Student: How can a small protein grip a surface built largely from strands, where acidic and basic side chains lie among small nonpolar patches? The target is CdiIo1, from Pseudomonadota, and the design is a 72-residue minibinder.

Target sequence: MSITMALEIQVGATLESIASTLSSLGESCSLGDTRLDANFESSGCQFSVRSLEQPEGIVAEGCSMSWKVGLRGAFHCRGSNLSESWVDIKLFLQELSLNIEFGFVLSFQYESIYAIRDSDGLSFKRSMID

Starting binder: MRKYKITLKQKSDDVFVTVKDEDDDDDDAFFFFYDSEENGYVLMFDGHSYDIYGNLTLDQIRDIVLDFLYSR

Here is the predicted structure of the unmutated complex.
């Protein structure tokens, strides 16, 4: 079983800031001009982020925020490593929130909200783990 | 030949593919992460990722998934 989580990040954030966040957690990545790819060492969770040529609206359903998306990412997790992947995702989002001033939203396949970062900070709305 | 139920959902150029195997209790996921610069995708599944080049229709995406399912 595999699960994909979508990450939408407000325009202004850069792929370099994503790479810096991963580095702060001891994770390596492949940083290109328009795409970043990583694999979290502990969980094996795959992570990719693309920069958008033009800002887009937030796609995640149930989100009332109005800022435009500049980076789109995805975490792809194996069901056998779900707990470990969720830990890696949470640590990444916490570190990202410290490293950038821009908003972001984590959702299950753009369908339901799991985390929101806004001017009030990072809030986890749901857990991938019961 | 094994039977698979394949559901595709497209959102924001990304394609989420759910596969139900009649012989398996768990659904499986193939994810086509769009890459606008290369006009293609990063295909993610089972802890792996692959670069797929070209603009794909949903039918072509379904065929790629079937090829992976029958070749593993």

Tutor: It has to cover those patches while giving partners to the charges it shields from water. All structures here, and all verdicts on whether a swap helps, hurts or changes nothing, are computed rather than measured. Each variant is built on and compared with the baseline, the best design so far.

Student: The binder's Asp35 forms a salt bridge with target Arg35. What does p.Asp35Leu do?

Tutor: Predicted affinity is lower, and no reliable bound arrangement emerges. Leucine probably leaves that arginine short of a countercharge.

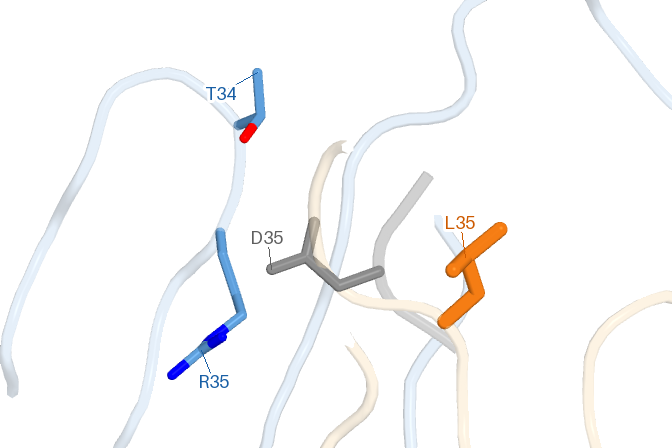
The p.Asp35Leu swap near target Thr34 and Arg35, with the old side chain gray, the new one orange and target residues blue. Dashes in these pictures mark polar contacts in a single prediction; the description keeps to bonds found in a majority of the models.

Student: And p.Ser36Asn with p.Met44Leu? Loop residue Ser36 grazes target Ser51, while Met44, on strand 4, rests against target His76.

Tutor: This variant is predicted to bind worse. Asn36 brushes target Thr34, Ser51 and Glu53, and Leu44 still meets His76, so the contacts don't explain the decline.

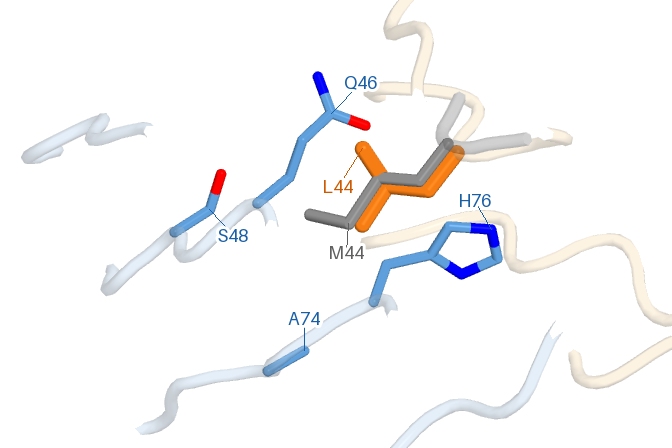
The p.Met44Leu swap with target Gln46, Ser48, Ala74 and His76.

Student: On strand 3, Phe33 lies across target Ser48, Val49, Arg50, Arg72, Gly73 and Ala74. What about p.Phe33Asn?

Tutor: It is predicted to bind worse. Asn33 hydrogen-bonds to target Ser48, but a small amide apparently cannot replace the ring's broad coverage.

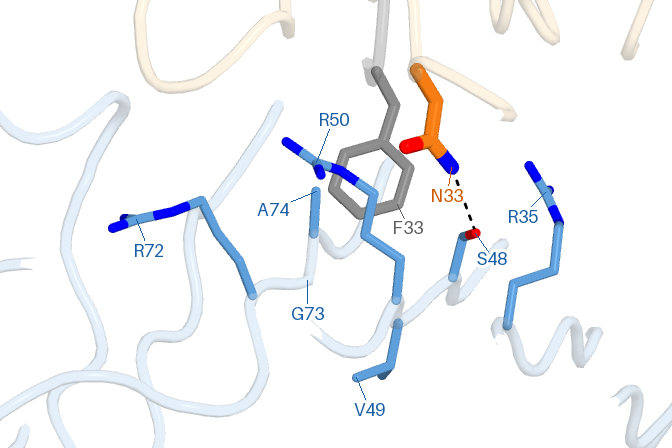
The p.Phe33Asn swap with target Ser48, Arg50, Arg72 and Ala74.

Student: What of p.Tyr4Phe, on strand 1, where the tyrosine has no lasting contact with the target?

Tutor: Predicted affinity is essentially unchanged. Phenylalanine also stays clear, so the hydroxyl likely matters little to the interface. The baseline keeps tyrosine.

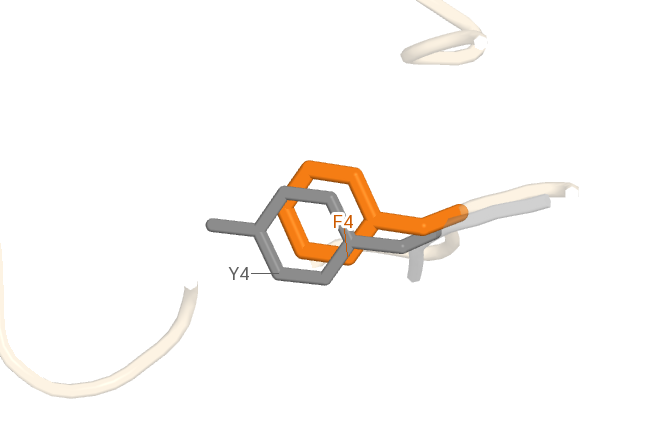
The p.Tyr4Phe swap, with no target residue near enough to draw.

Student: Asp14, on strand 2, pairs with target Arg50 and hydrogen-bonds to Tyr110. How does p.Asp14Phe fare?

Tutor: Its predicted affinity is lower. Phe14 settles against target Arg72, Gly73, Ala74 and Tyr110, and binder Asp13 takes over the salt bridge. However, binder Phe33 loses target Val49, Arg72 and Ala74, suggesting that the rings compete for one patch.

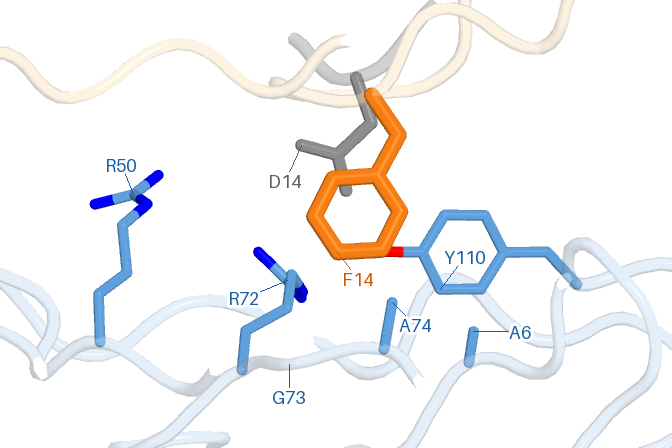
The p.Asp14Phe swap with target Arg50, Arg72, Ala74 and Tyr110.

Student: Consider p.Asp26Ala with p.Ala29Gly. The old residues, in a loop and strand 3, touch target Met1 and Ser2 respectively.

Tutor: The variant is predicted to bind about as well, and is not adopted. Ala26 only skims Met1, as Gly29 does Ser2 and His76, so this edge seems tolerant.

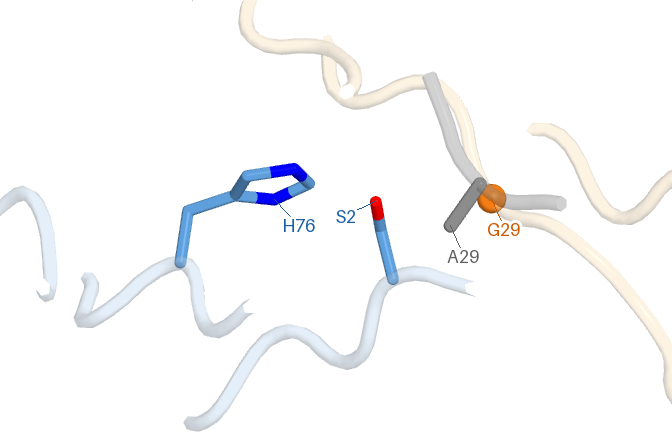
The p.Ala29Gly swap beside target Ser2 and His76.

Student: What about p.Thr18Asn with p.Ser49Arg? Thr18, on strand 2, has no consistent target partner, and Ser49, on strand 5, grazes target Gln46.

Tutor: This variant is predicted to bind better and becomes the baseline. Arg49 lies against target Asp37 in a salt bridge, and hydrogen-bonds to Asn39, Ser48 and the backbones of Ala38 and Phe47. Asn18 merely brushes target Gln109. Arginine's reach and flat, donor-rich tip plausibly suit this site, though the pair alone cannot apportion credit.

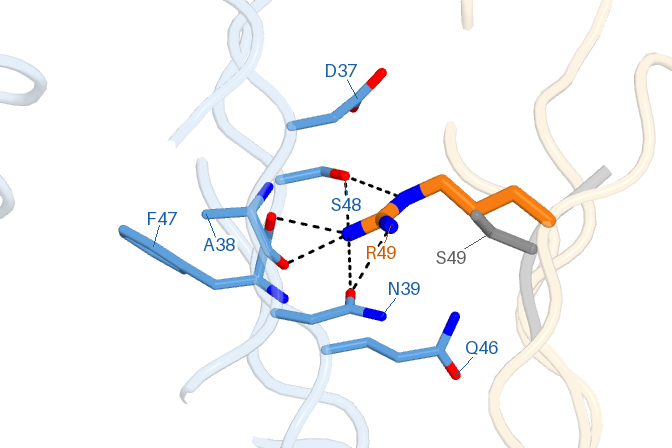
The p.Ser49Arg swap among target Asp37, Ala38, Asn39, Phe47 and Ser48.

Student: Loop residue Ser12 hydrogen-bonds to target Arg50, Glu56 and Arg72. What if p.Ser12Pro comes with p.Asn18Thr, beside target Gln109?

Tutor: Predicted affinity holds level, so the baseline stays. Pro12 nestles against target Val59, Arg72 and Tyr110, perhaps trading hydrogen bonds for packing. Thr18 again lacks a partner, hinting that position 18 matters little.

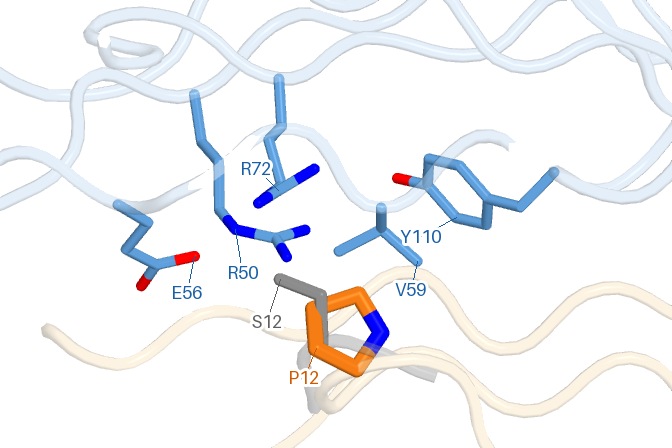
The p.Ser12Pro swap with target Arg50, Glu56, Val59, Arg72 and Tyr110.

Student: And p.Phe16Tyr with p.Arg49Lys? Phe16, on strand 2, covers target Thr4, Gln109 and Tyr110, while Arg49 holds the network around target Asp37.

Tutor: Predicted affinity is much lower. Tyr16 keeps the same neighbours. Lys49 retains the salt bridge and the bond to target Ser48, but misses Ala38, Asn39 and Phe47. Charge alone may be insufficient, although the added hydroxyl could share the blame.

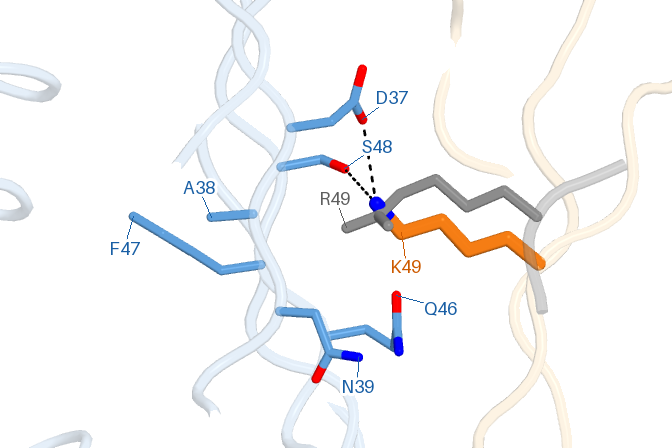
The p.Arg49Lys swap with target Asp37, Asn39, Gln46 and Ser48.

Student: How about p.Asp14Trp with p.Met44Ala? In this baseline, Asp14 pairs with target Arg50, and Met44 contacts target Gln46 and His76.

Tutor: The variant is predicted to bind far worse, and its placement on the target is uncertain. Crowding or lost charge at 14, or a gap at 44, could each contribute.

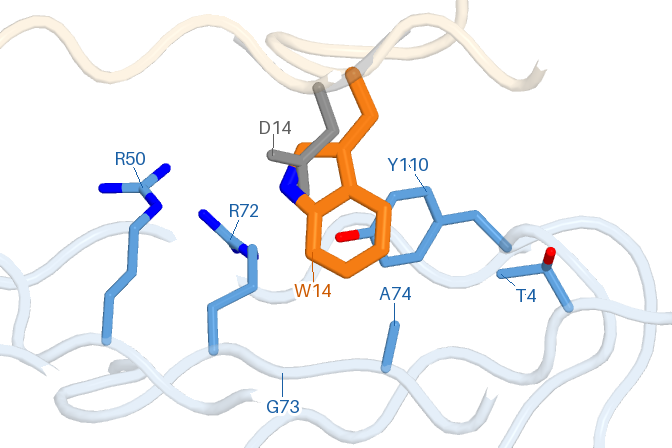
The p.Asp14Trp swap with target Arg50, Arg72 and Tyr110.

Student: Phe45, on strand 4, lightly touches target Gln46 and His76. What follows from p.Phe45Trp?

Tutor: There is no appreciable change in predicted affinity. Tryptophan makes the same glancing contacts, so its extra surface seems unused. Phe45 stays.

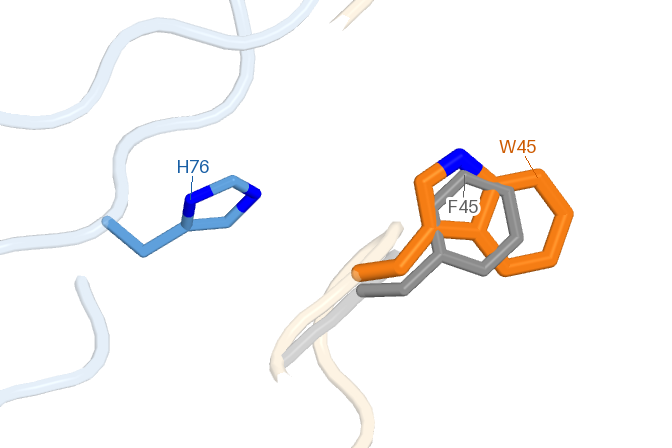
The p.Phe45Trp swap near target His76.

Student: Take p.Lys9Thr with p.Arg49Gln. Lys9, on strand 1, forms a salt bridge with target Glu111, as Arg49 does with target Asp37.

Tutor: Together they are predicted to bind worse. Thr9 has no lasting partner, and Gln49 only leans on target Gln46. Either lost salt bridge might be responsible.

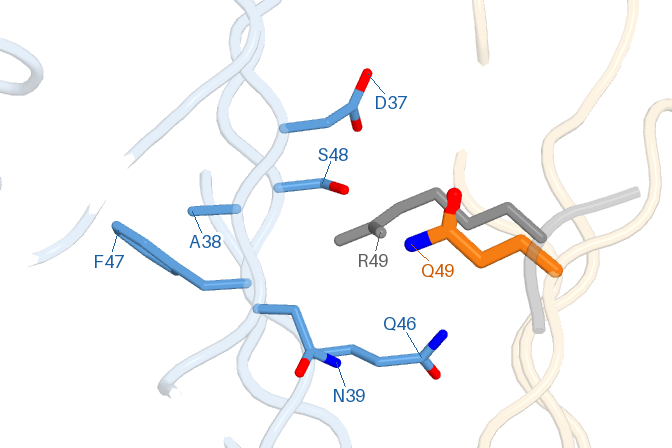
The p.Arg49Gln swap with target Asp37, Asn39 and Gln46.

Student: Back on strand 3, where binder Asp35 pairs with target Arg35, what does p.Asp35Trp give?

Tutor: It gives a much lower predicted affinity, with no dependable binding geometry. Leucine and tryptophan both remove the carboxylate, which suggests that the charge pair matters. Bulk may add to the cost.

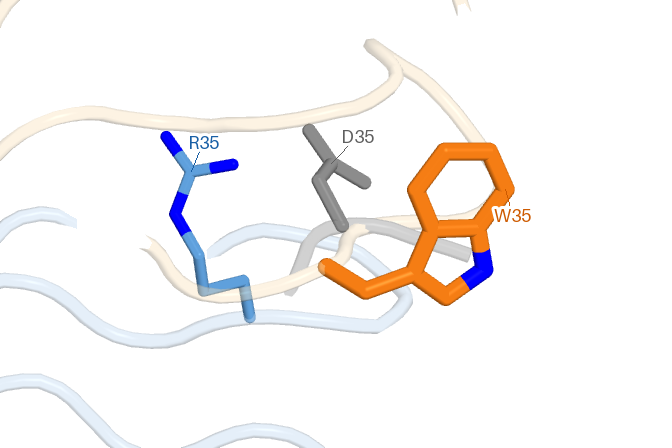
The p.Asp35Trp variant laid onto the earlier design's pose, beside target Arg35.

Student: What about p.Arg49Met alone, at the residue bonded to target Asp37, Ala38, Asn39, Phe47 and Ser48?

Tutor: It is predicted to bind much worse. Methionine rests against target Asp37 and Gln46 without those polar bonds. This isolates position 49, and implies that a long side chain is not enough.

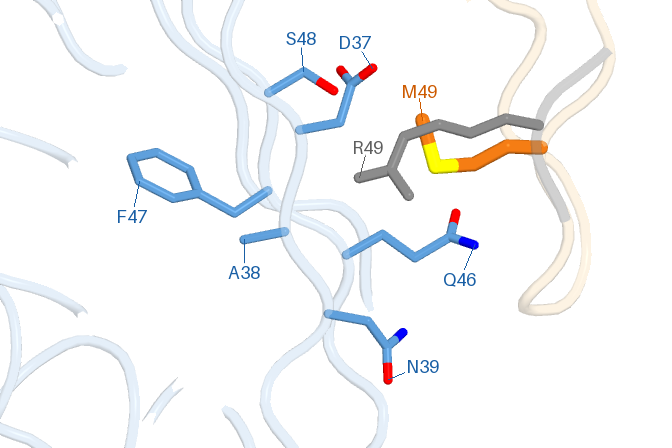
The p.Arg49Met swap with target Asp37, Asn39 and Gln46.

Student: And p.Arg49Glu, within that same network?

Tutor: Predicted affinity is again far lower. Glutamate puts a negative charge near target Asp37, presumably replacing attraction with repulsion.

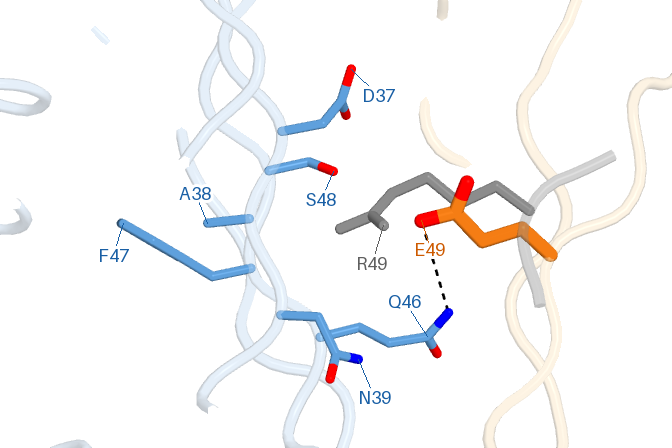
The p.Arg49Glu swap with target Asp37, Asn39 and Ser48.

Student: Lys11, on strand 1, lies against target Val59 and Tyr110 and forms a salt bridge with Glu61. How does p.Lys11Arg fare?

Tutor: Predicted affinity is higher, making this the baseline. Arg11 keeps Val59 and Tyr110 but shows no salt bridge. Binder Asp14 gains packing and a hydrogen bond with target Tyr110, while binder Ser12 loses target Arg50 and Arg72. A better fit around Tyr110 is possible, but these mixed changes don't settle the cause.

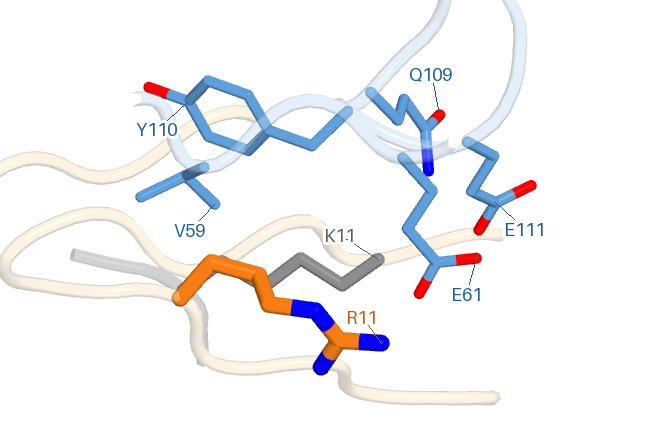
The p.Lys11Arg swap with target Val59, Glu61 and Tyr110.

Student: What of p.His48Ala with p.Tyr70Arg? His48, on strand 5, has a backbone hydrogen bond to target Gln46, and Tyr70, in the helix, has no regular target contact.

Tutor: Predicted binding is comparable, and neither swap is kept. Ala48 preserves the backbone bond and Arg70 finds no partner, so the original side chains probably add little.

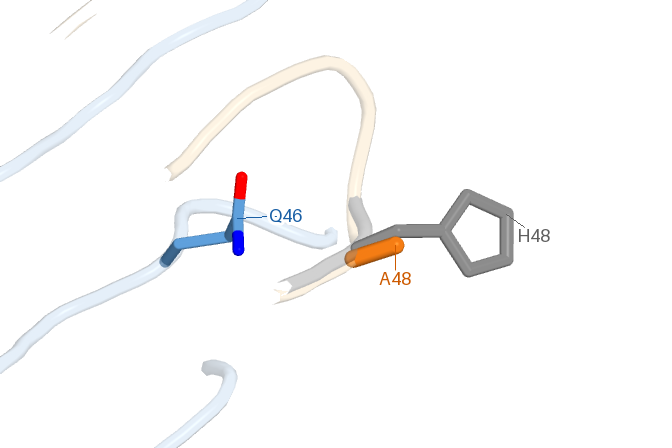
The p.His48Ala swap beside target Gln46.

Student: Which design is best overall?

Tutor: The one carrying p.Lys11Arg, p.Thr18Asn and p.Ser49Arg. It is predicted to bind far better than the start, with a confidently modelled interface.

Final binder: MRKYKITLKQRSDDVFVNVKDEDDDDDDAFFFFYDSEENGYVLMFDGHRYDIYGNLTLDQIRDIVLDFLYSR

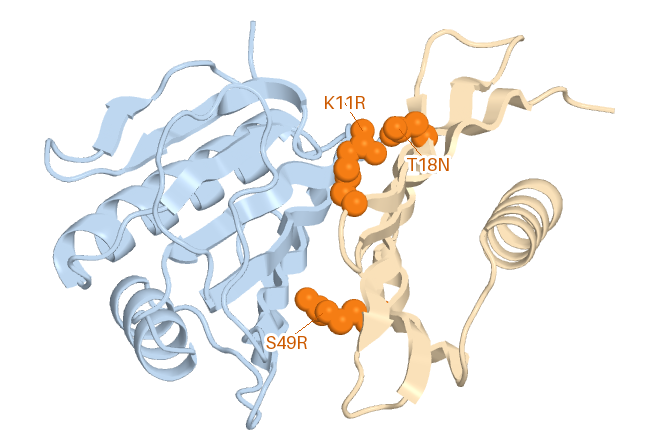
The whole final complex, with the target pale blue, the binder pale orange and side chains that differ from the start as orange spheres.

Student: So what does this target want from a binder?

Tutor: The predictions favor arginine at binder position 49, joining target Asp37 to nearby hydrogen-bond acceptors, and arginine over lysine at 11, against target Val59 and Tyr110. They favor aspartates at 35 and 14, facing target Arg35 and Arg50, and phenylalanine at 33, spread over target Arg35, Ser48 and Arg50. Binder Phe16, Phe31 and Met44 add packing, though no variant isolates their contributions. Binder positions 4, 18, 45, 48 and 70 appear tolerant.

The predictions argue against hydrophobic replacements for those aspartates, a small polar residue at 33, and giving up arginine at 49, most clearly for a nonpolar or acidic side chain.